# Tuning a nanobody against LolD, swap by swap

A phenylalanine on a β-strand marks this site on LolD, the ATP-binding protein of the bacterial lipoprotein-releasing system. Near it lie a largely hydrophobic loop and helices carrying several arginines. The binder is a nanobody (VHH). Every structure and binding effect described here is a computational prediction, with no experimental measurement behind it.

Target sequence: MNNENIIEIHKLKKSYDKGKIKALNGIDLEIKKGEFVSIIGPSGSGKSTLLNMLGALDTADEGTINVAGVDLTKSRDLSQFRSKEIGFVFQLHNLIPNLTVLENVQIPMLETHLSSEKREERAMELLKSVQLEDKVNQRPTKLSGGQRQRVAIARALVNHPSIVLADEPTGSLDSKTGDIILDLLKDLHKKENVTLVMVTHEPYVANLAERSITVKDGKIIEEKINT

Starting nanobody: QVQLQESGGGLVQPGGSLRLSCAASGRLSSNAIASWFRQAPGKEREFVAVAYANGAITFYADSVQGRFTVSRDDAKNTVYLQMNSLKPEDTAVYYCAIVEPLPGGDDLLYWGQGTQVTVSS

This is the structural model for those sequences.
């Protein structure tokens, strides 16, 4: 198979405030299937706007964006695209506290045709891989911040996504706990053979990726190969 | 503290529609998680729908997939549940739940008082 790119962005633009805020101002970017890429930049650089475009959480004003074989500028059913192809890891984990750990991981599978037994089986498999199989009946309020983020990572992977988008996944964690979460993301990226795109403002975090992309004033100003 | 007020419940015939509203007393952040639960008499409270990432990401229980739609209107600080093609099995008290995630992991969970939905056969 000769199609190695899972993300292709050409001349992407996004503005706010009647054009006064050019959040993205001509982005060209290609990411290969199975790559681990970080996007780094200062506050207001456009890094989070770019991640939102990749996840179909917002729409571009100009340019083209293809993700996992879907043209996001022309697709009519982006909700199905998000649920099938994208796993999201947010800085604030977004767990539902009145559901158990096991129930939280199952949420993205509820729109599939899987039986309840198959959903539990898959969710249990992922909770085992994030080392929380002993907490499956617990509520998120009984978990540490790092444990909650591990549940969110399991949830992100449950539908076998092609791409995981992580937005500052350790920004609310202390450095030691954050390092554990980053190692987990890196290990699961390899084990699940998923494309991982991670937004961060910290150079140390960005350097863990295979490739770092620096964004400033809505433009890519540098690409760096790490290790 | 945020208080939630549900409205829009009532009696409806099978196949009918209702829209539930959940009005919040304070501004909800874009990170807020909005969810709906329901509880039929003698049964445990069950998940119905959730919306997060400012409403861009939604999921639904099997029993309501394709019939119910959750949404939010930030200008009105209100979360909605549009219920179409209602069935007698949908009869329950419906509860709105809002989670405000906080840095440090001490999320705030708010519940509404519930609104009765009755689908007569």

Numbering runs sequentially along each chain rather than following an antibody scheme.

That phenylalanine is LolD's Phe90, and the nanobody's CDR2 initially covers it, along with the target's Leu57 and Phe88. CDR3 lies along LolD's loop from Leu92 to Pro97, while framework residues Phe37 and Phe47 meet the target's Leu99. Each candidate is built on the best design so far and compared with it.

## 1. Y52K + F59V

Computed binding drops sharply with Y52K + F59V. Both swaps remove CDR2 aromatics: Tyr52 lies against LolD's Phe90, and Phe59 spans its Ile107, Pro108 and Glu111. The candidate has no reliable binding pose, so its contacts cannot be read. A charged lysine and a short valine are plausibly poor substitutes for flat rings on these surfaces. The starting design stays.

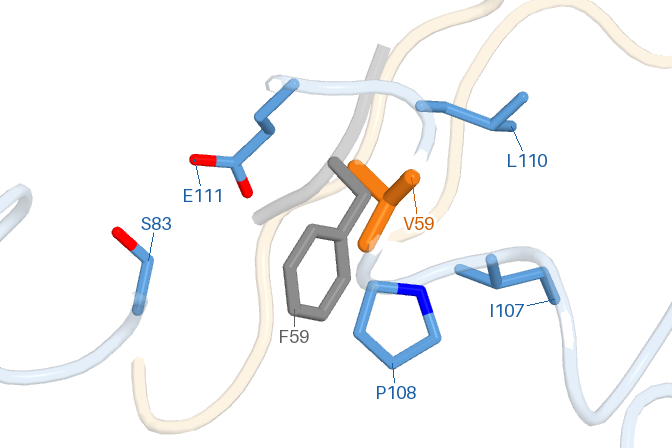
The nanobody's F59V swap near LolD's Ile107, Pro108 and Glu111, with the old side chain gray, the new one orange and target residues blue. Only one of the repeated predictions is pictured each time, with dashes for its possible hydrogen bonds; only those that persist from model to model count as bonds in the text.

## 2. I33N + F59S

With I33N + F59S, computed binding goes down. In CDR1, Asn33 hydrogen-bonds to the side chain and backbone of LolD's Asn94, which Ile33 simply rested against. Ser59 bonds to the backbone of the target's Ile107 but lacks the ring's reach to Pro108 and Glu111, and the nanobody's Ile57 leaves Phe90. The new hydrogen bonds apparently fail to repay the lost nonpolar contact, perhaps because polar groups must shed water to form them. Neither swap is kept.

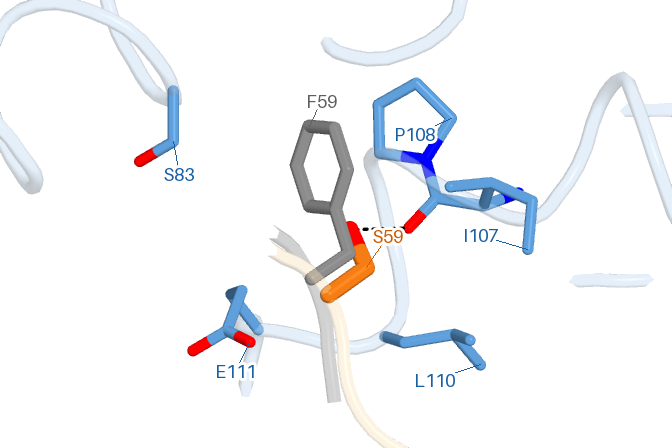
F59S beside the target's Ile107, Pro108 and Glu111.

## 3. V99T + D107E

V99T + D107E raises computed binding. In CDR3, Thr99 keeps the contact that the similarly shaped valine made with LolD's Pro97. The nanobody's Asp107 was hydrogen-bonded to the target's His93; glutamate, one carbon longer, instead lies against Pro97 and forms a salt bridge with Arg148. That charge pair is an appealing explanation, although the swaps are not tested separately. Both enter the best design so far.

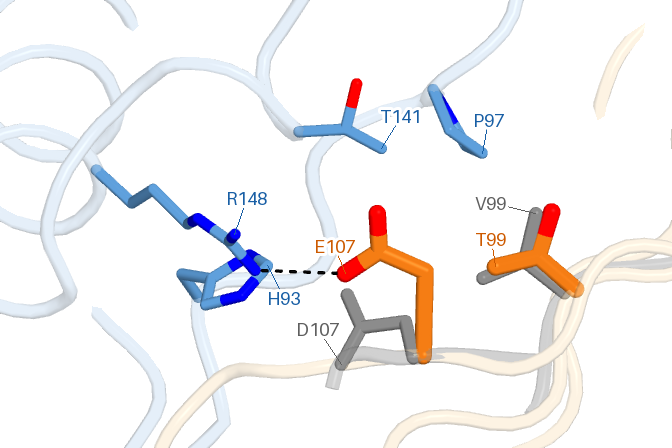
D107E and V99T with LolD's His93, Pro97 and Arg148.

## 4. Y52G + L102M

A steep fall in computed binding follows Y52G + L102M. Tyr52 contacts LolD's Phe90 and Asn94 in the best design so far, whereas Leu102 in CDR3 only grazes the target's Leu92. No convincing complex emerges for the candidate. Glycine removes the whole side chain and loosens the backbone, making position 52 the likelier culprit, as candidate 1 also hints. The pair is dropped.

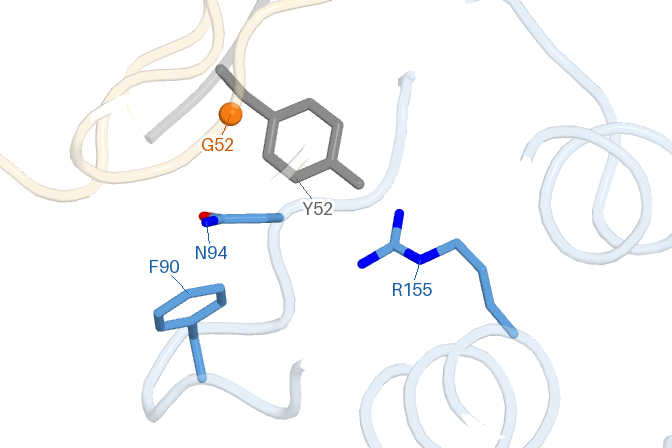
Y52G among the target's Phe90, Asn94 and Arg155.

## 5. T58A + G105L

For T58A + G105L, computed binding declines. Position 58 in CDR2 only brushes LolD's Glu111, before and after. In CDR3, the backbone of Gly105 hydrogen-bonds to the target's His93 and Arg148. Leu105 keeps the Arg148 bond and adds contact with Gly145 and Ser172, but loses His93. Glycine may allow a loop shape that is worth more than the added bulk. Both swaps are set aside.

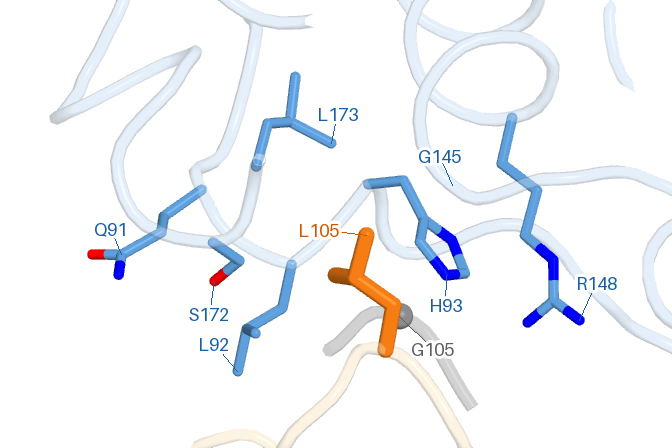
G105L near LolD's His93, Gly145, Arg148 and Ser172.

## 6. I57Y + F59T

I57Y + F59T sends computed binding far down. The nanobody's Ile57 normally nestles among LolD's Leu57, Phe88 and Phe90, while Phe59 covers the patch around the target's Ile107. The candidate cannot be placed on LolD with confidence. Tyrosine may be too bulky for the first spot and threonine too small for the second, but their effects cannot be separated. Neither carries forward.

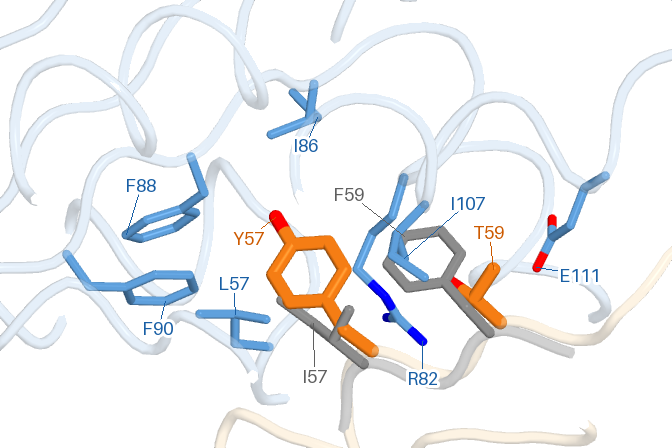
I57Y and F59T with the target's Leu57, Phe88, Phe90 and Ile107.

## 7. S29P + P103E

Computed binding goes up with S29P + P103E. Position 29 in CDR1 has no lasting contact with LolD as either residue, and position 103 in CDR3 just skims the target's Leu92 in both forms. The nanobody's Ile57 even loses touch with Phe90, so the contacts do not explain the gain. Proline might stiffen CDR1, and glutamate might suit an arginine-bearing site, but those are guesses. This becomes the best design so far.

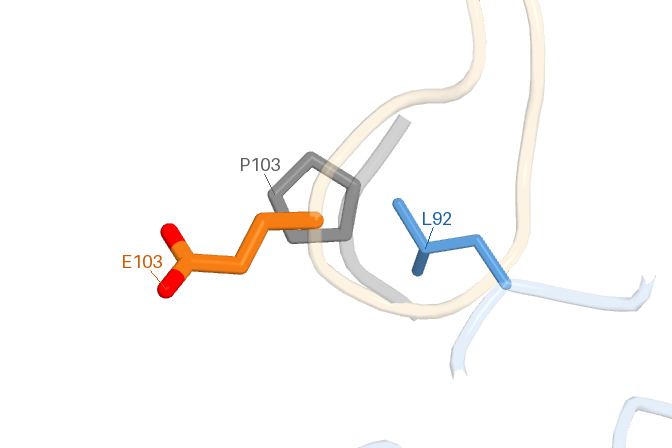
P103E next to LolD's Leu92.

## 8. I57P + L102R

The pair I57P + L102R lowers computed binding by a wide margin. Pro57 still meets LolD's Phe88 but gives up the target's Leu57, and Arg102 loses leucine's faint contact with Leu92. Two backbone hydrogen bonds also vanish, from the nanobody's Ala56 to Arg82 and from its Gly105 to His93. Proline restricts the backbone, so it may distort CDR2 and displace its neighbor. The candidate is discarded.

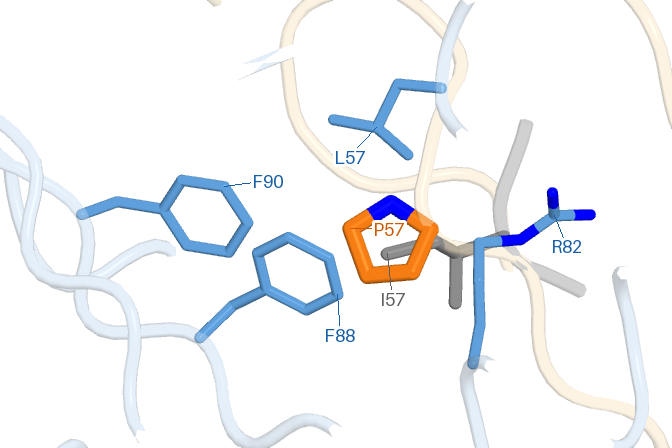
I57P facing the target's Leu57, Arg82, Phe88 and Phe90.

## 9. F59P + T99F

Under F59P + T99F, computed binding falls a long way. Pro59 touches LolD's Ile107 and Leu110 but loses Pro108 and Glu111, while the nanobody's Phe99 adds the target's Ile96 to its Pro97 contact. CDR2 seems to shift: Tyr52 gains a hydrogen bond to LolD's Arg155, but Ala56 loses its bond to Arg82, and Ile57 comes away from the target's Leu57 and Phe88. The new contacts apparently cannot make up for that, and neither swap stays.

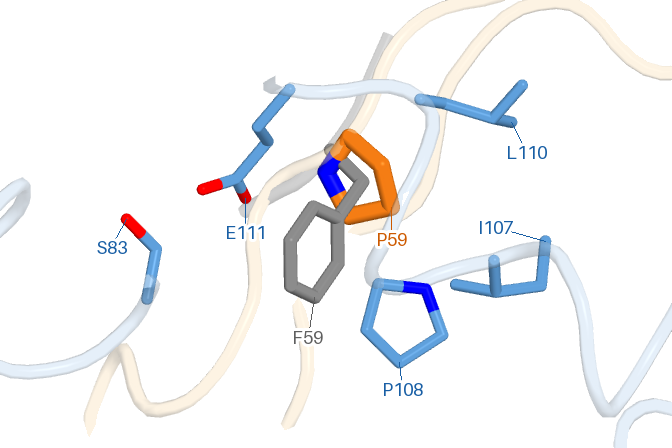
F59P beside LolD's Ile107, Pro108, Leu110 and Glu111.

## 10. T99N + P101K

T99N + P101K brings a large drop in computed binding. The nanobody's Asn99 still meets LolD's Pro97, and Lys101 keeps proline's contact with Leu92 while adding a hydrogen bond to Asn94. Further along CDR3, however, Gly105 loses its bond to the target's His93, and Asp106 loses a salt bridge to Arg148. Replacing a rigid proline with a flexible, positive residue could unsettle this acidic loop. The best design so far is unchanged.

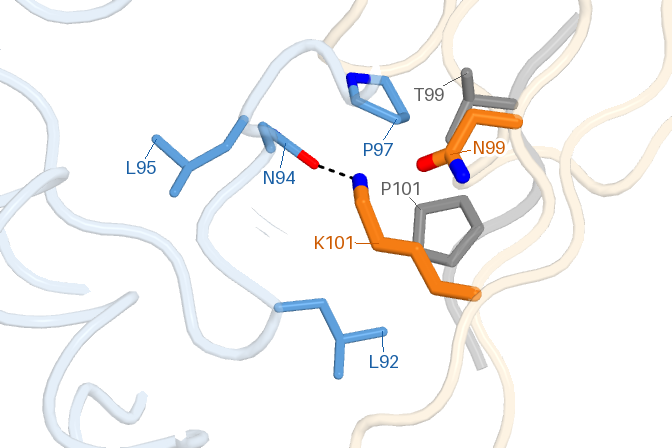
P101K and T99N along the target's Leu92, Asn94 and Pro97.

## 11. A56L + L102R

Computed binding decreases with A56L + L102R. In CDR2, Leu56 repeats what alanine did, touching LolD's Leu57 and bonding to Arg82 through its backbone. Arg102 stays at the fringe of the target's Leu92, yet CDR3 loses its Gly105 bond to His93 and its Asp106 bridge to Arg148. The His93 bond also disappeared with L102R in candidate 8, which suggests that arginine disturbs this loop. Both swaps are left behind.

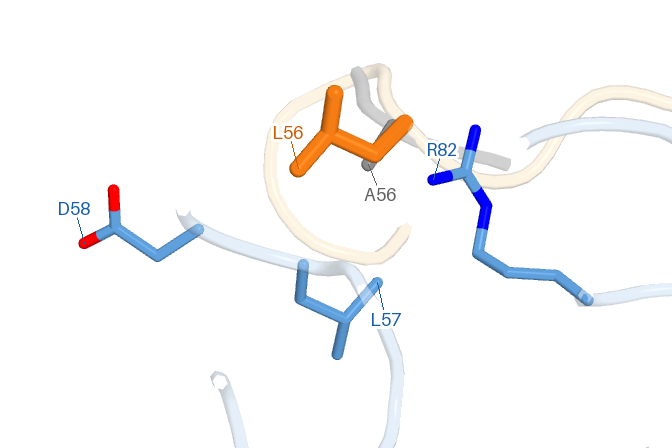
A56L near LolD's Leu57, Asp58 and Arg82.

## 12. I57P + L109V

With I57P + L109V, computed binding goes down heavily. Val109 in CDR3 sits more firmly against LolD's Pro97 than leucine did, but Pro57 leaves the target's Phe88 and only skirts Leu57 and Phe90. The nanobody's Tyr52 moves from Phe90 to LolD's Asn94 and Ile107, and Ala56 loses both Leu57 and Arg82. Losing the Arg82 bond again, with a different partner swap, strengthens the case against proline here. Nothing is carried forward.

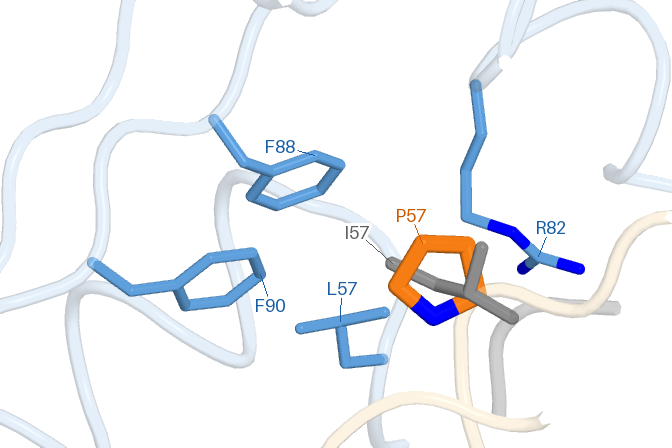
I57P with the target's Leu57, Arg82, Phe88 and Phe90.

## 13. I33M + L109D

Computed binding rises with I33M + L109D. Met33 keeps isoleucine's contact with LolD's Asn94 and extends to Ile96, while Asp109 settles against Pro97, which leucine hardly reached. The nanobody's Phe37 and Phe47 also gain Ile96, and Tyr52 gains Asn94, although Phe59 loses Glu111. Fuller burial of the target's Ile96 is a plausible cause, but neither swap can be credited alone. Both join the best design so far.

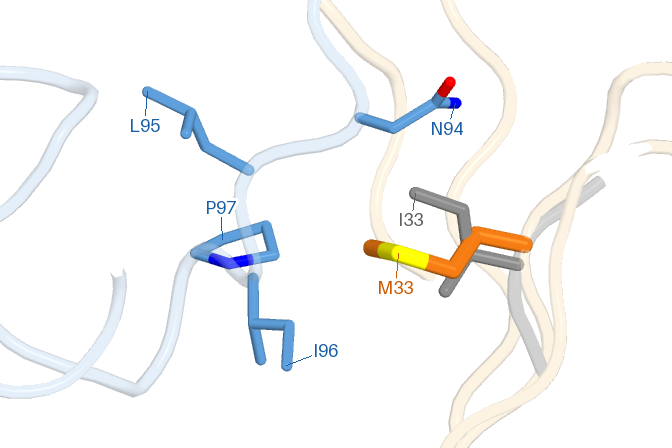
I33M beside LolD's Asn94, Ile96 and Pro97.

## 14. V50L + F59S

V50L + F59S cuts computed binding severely. Val50 in CDR2 rests on LolD's Ile96, and Phe59 on its Ile107 and Pro108. The candidate yields no trustworthy pose. Leucine may crowd the residues around Ile96, while serine again strips away the ring. The pair is rejected.

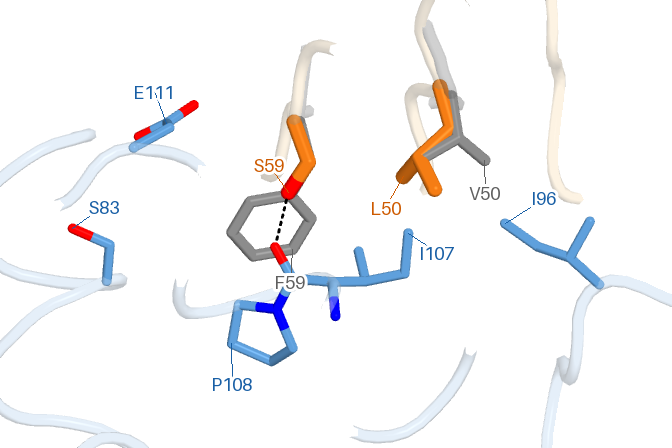
F59S and V50L with the target's Ile96, Ile107 and Pro108.

## The overall best design

Candidate 13 is the overall best, carrying S29P + I33M + V99T + P103E + D107E + L109D. Its computed binding is far above that of the starting design, and its interface is predicted with confidence.

Final nanobody: QVQLQESGGGLVQPGGSLRLSCAASGRLPSNAMASWFRQAPGKEREFVAVAYANGAITFYADSVQGRFTVSRDDAKNTVYLQMNSLKPEDTAVYYCAITEPLEGGDELDYWGQGTQVTVSS

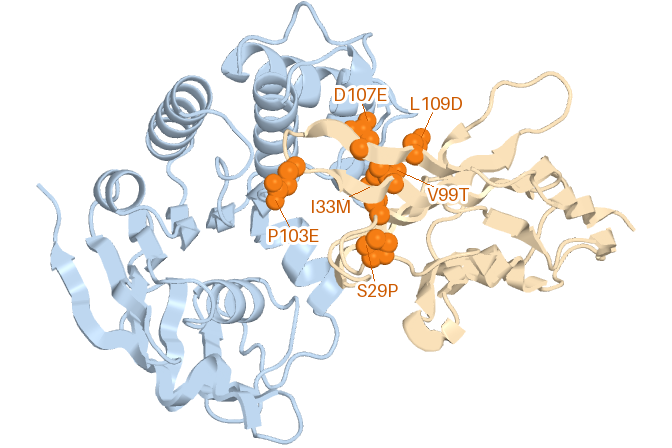
The final complex, with LolD pale blue, the nanobody pale orange and side chains that differ from the start as orange spheres.

## What LolD wants from a binder

The predictions favor an intact, hydrophobic CDR2: a ring at 52 against LolD's Phe90, isoleucine at 57 among its Leu57, Phe88 and Phe90, and phenylalanine at 59 over its Ile107 and Pro108. Every candidate altering one of these positions loses computed binding, though always alongside a second swap. Ala56 adds a backbone bond to the target's Arg82.

Around LolD's Ile96, the favored arrangement is nonpolar, with the nanobody's Met33, Phe37, Phe47 and Val50 closing in. In CDR3, the predictions favor a small branched residue at 99 against the target's Pro97, proline at 101 against Leu92, glycine at 105 for backbone bonds, and acidic side chains at 106 and 107 facing Arg148.

They argue against proline at 57 or 59, shrinking the CDR2 aromatics, and adding positive charge at 101 or 102. New hydrogen bonds or extra bulk tend not to help computed binding when established contacts are lost in exchange.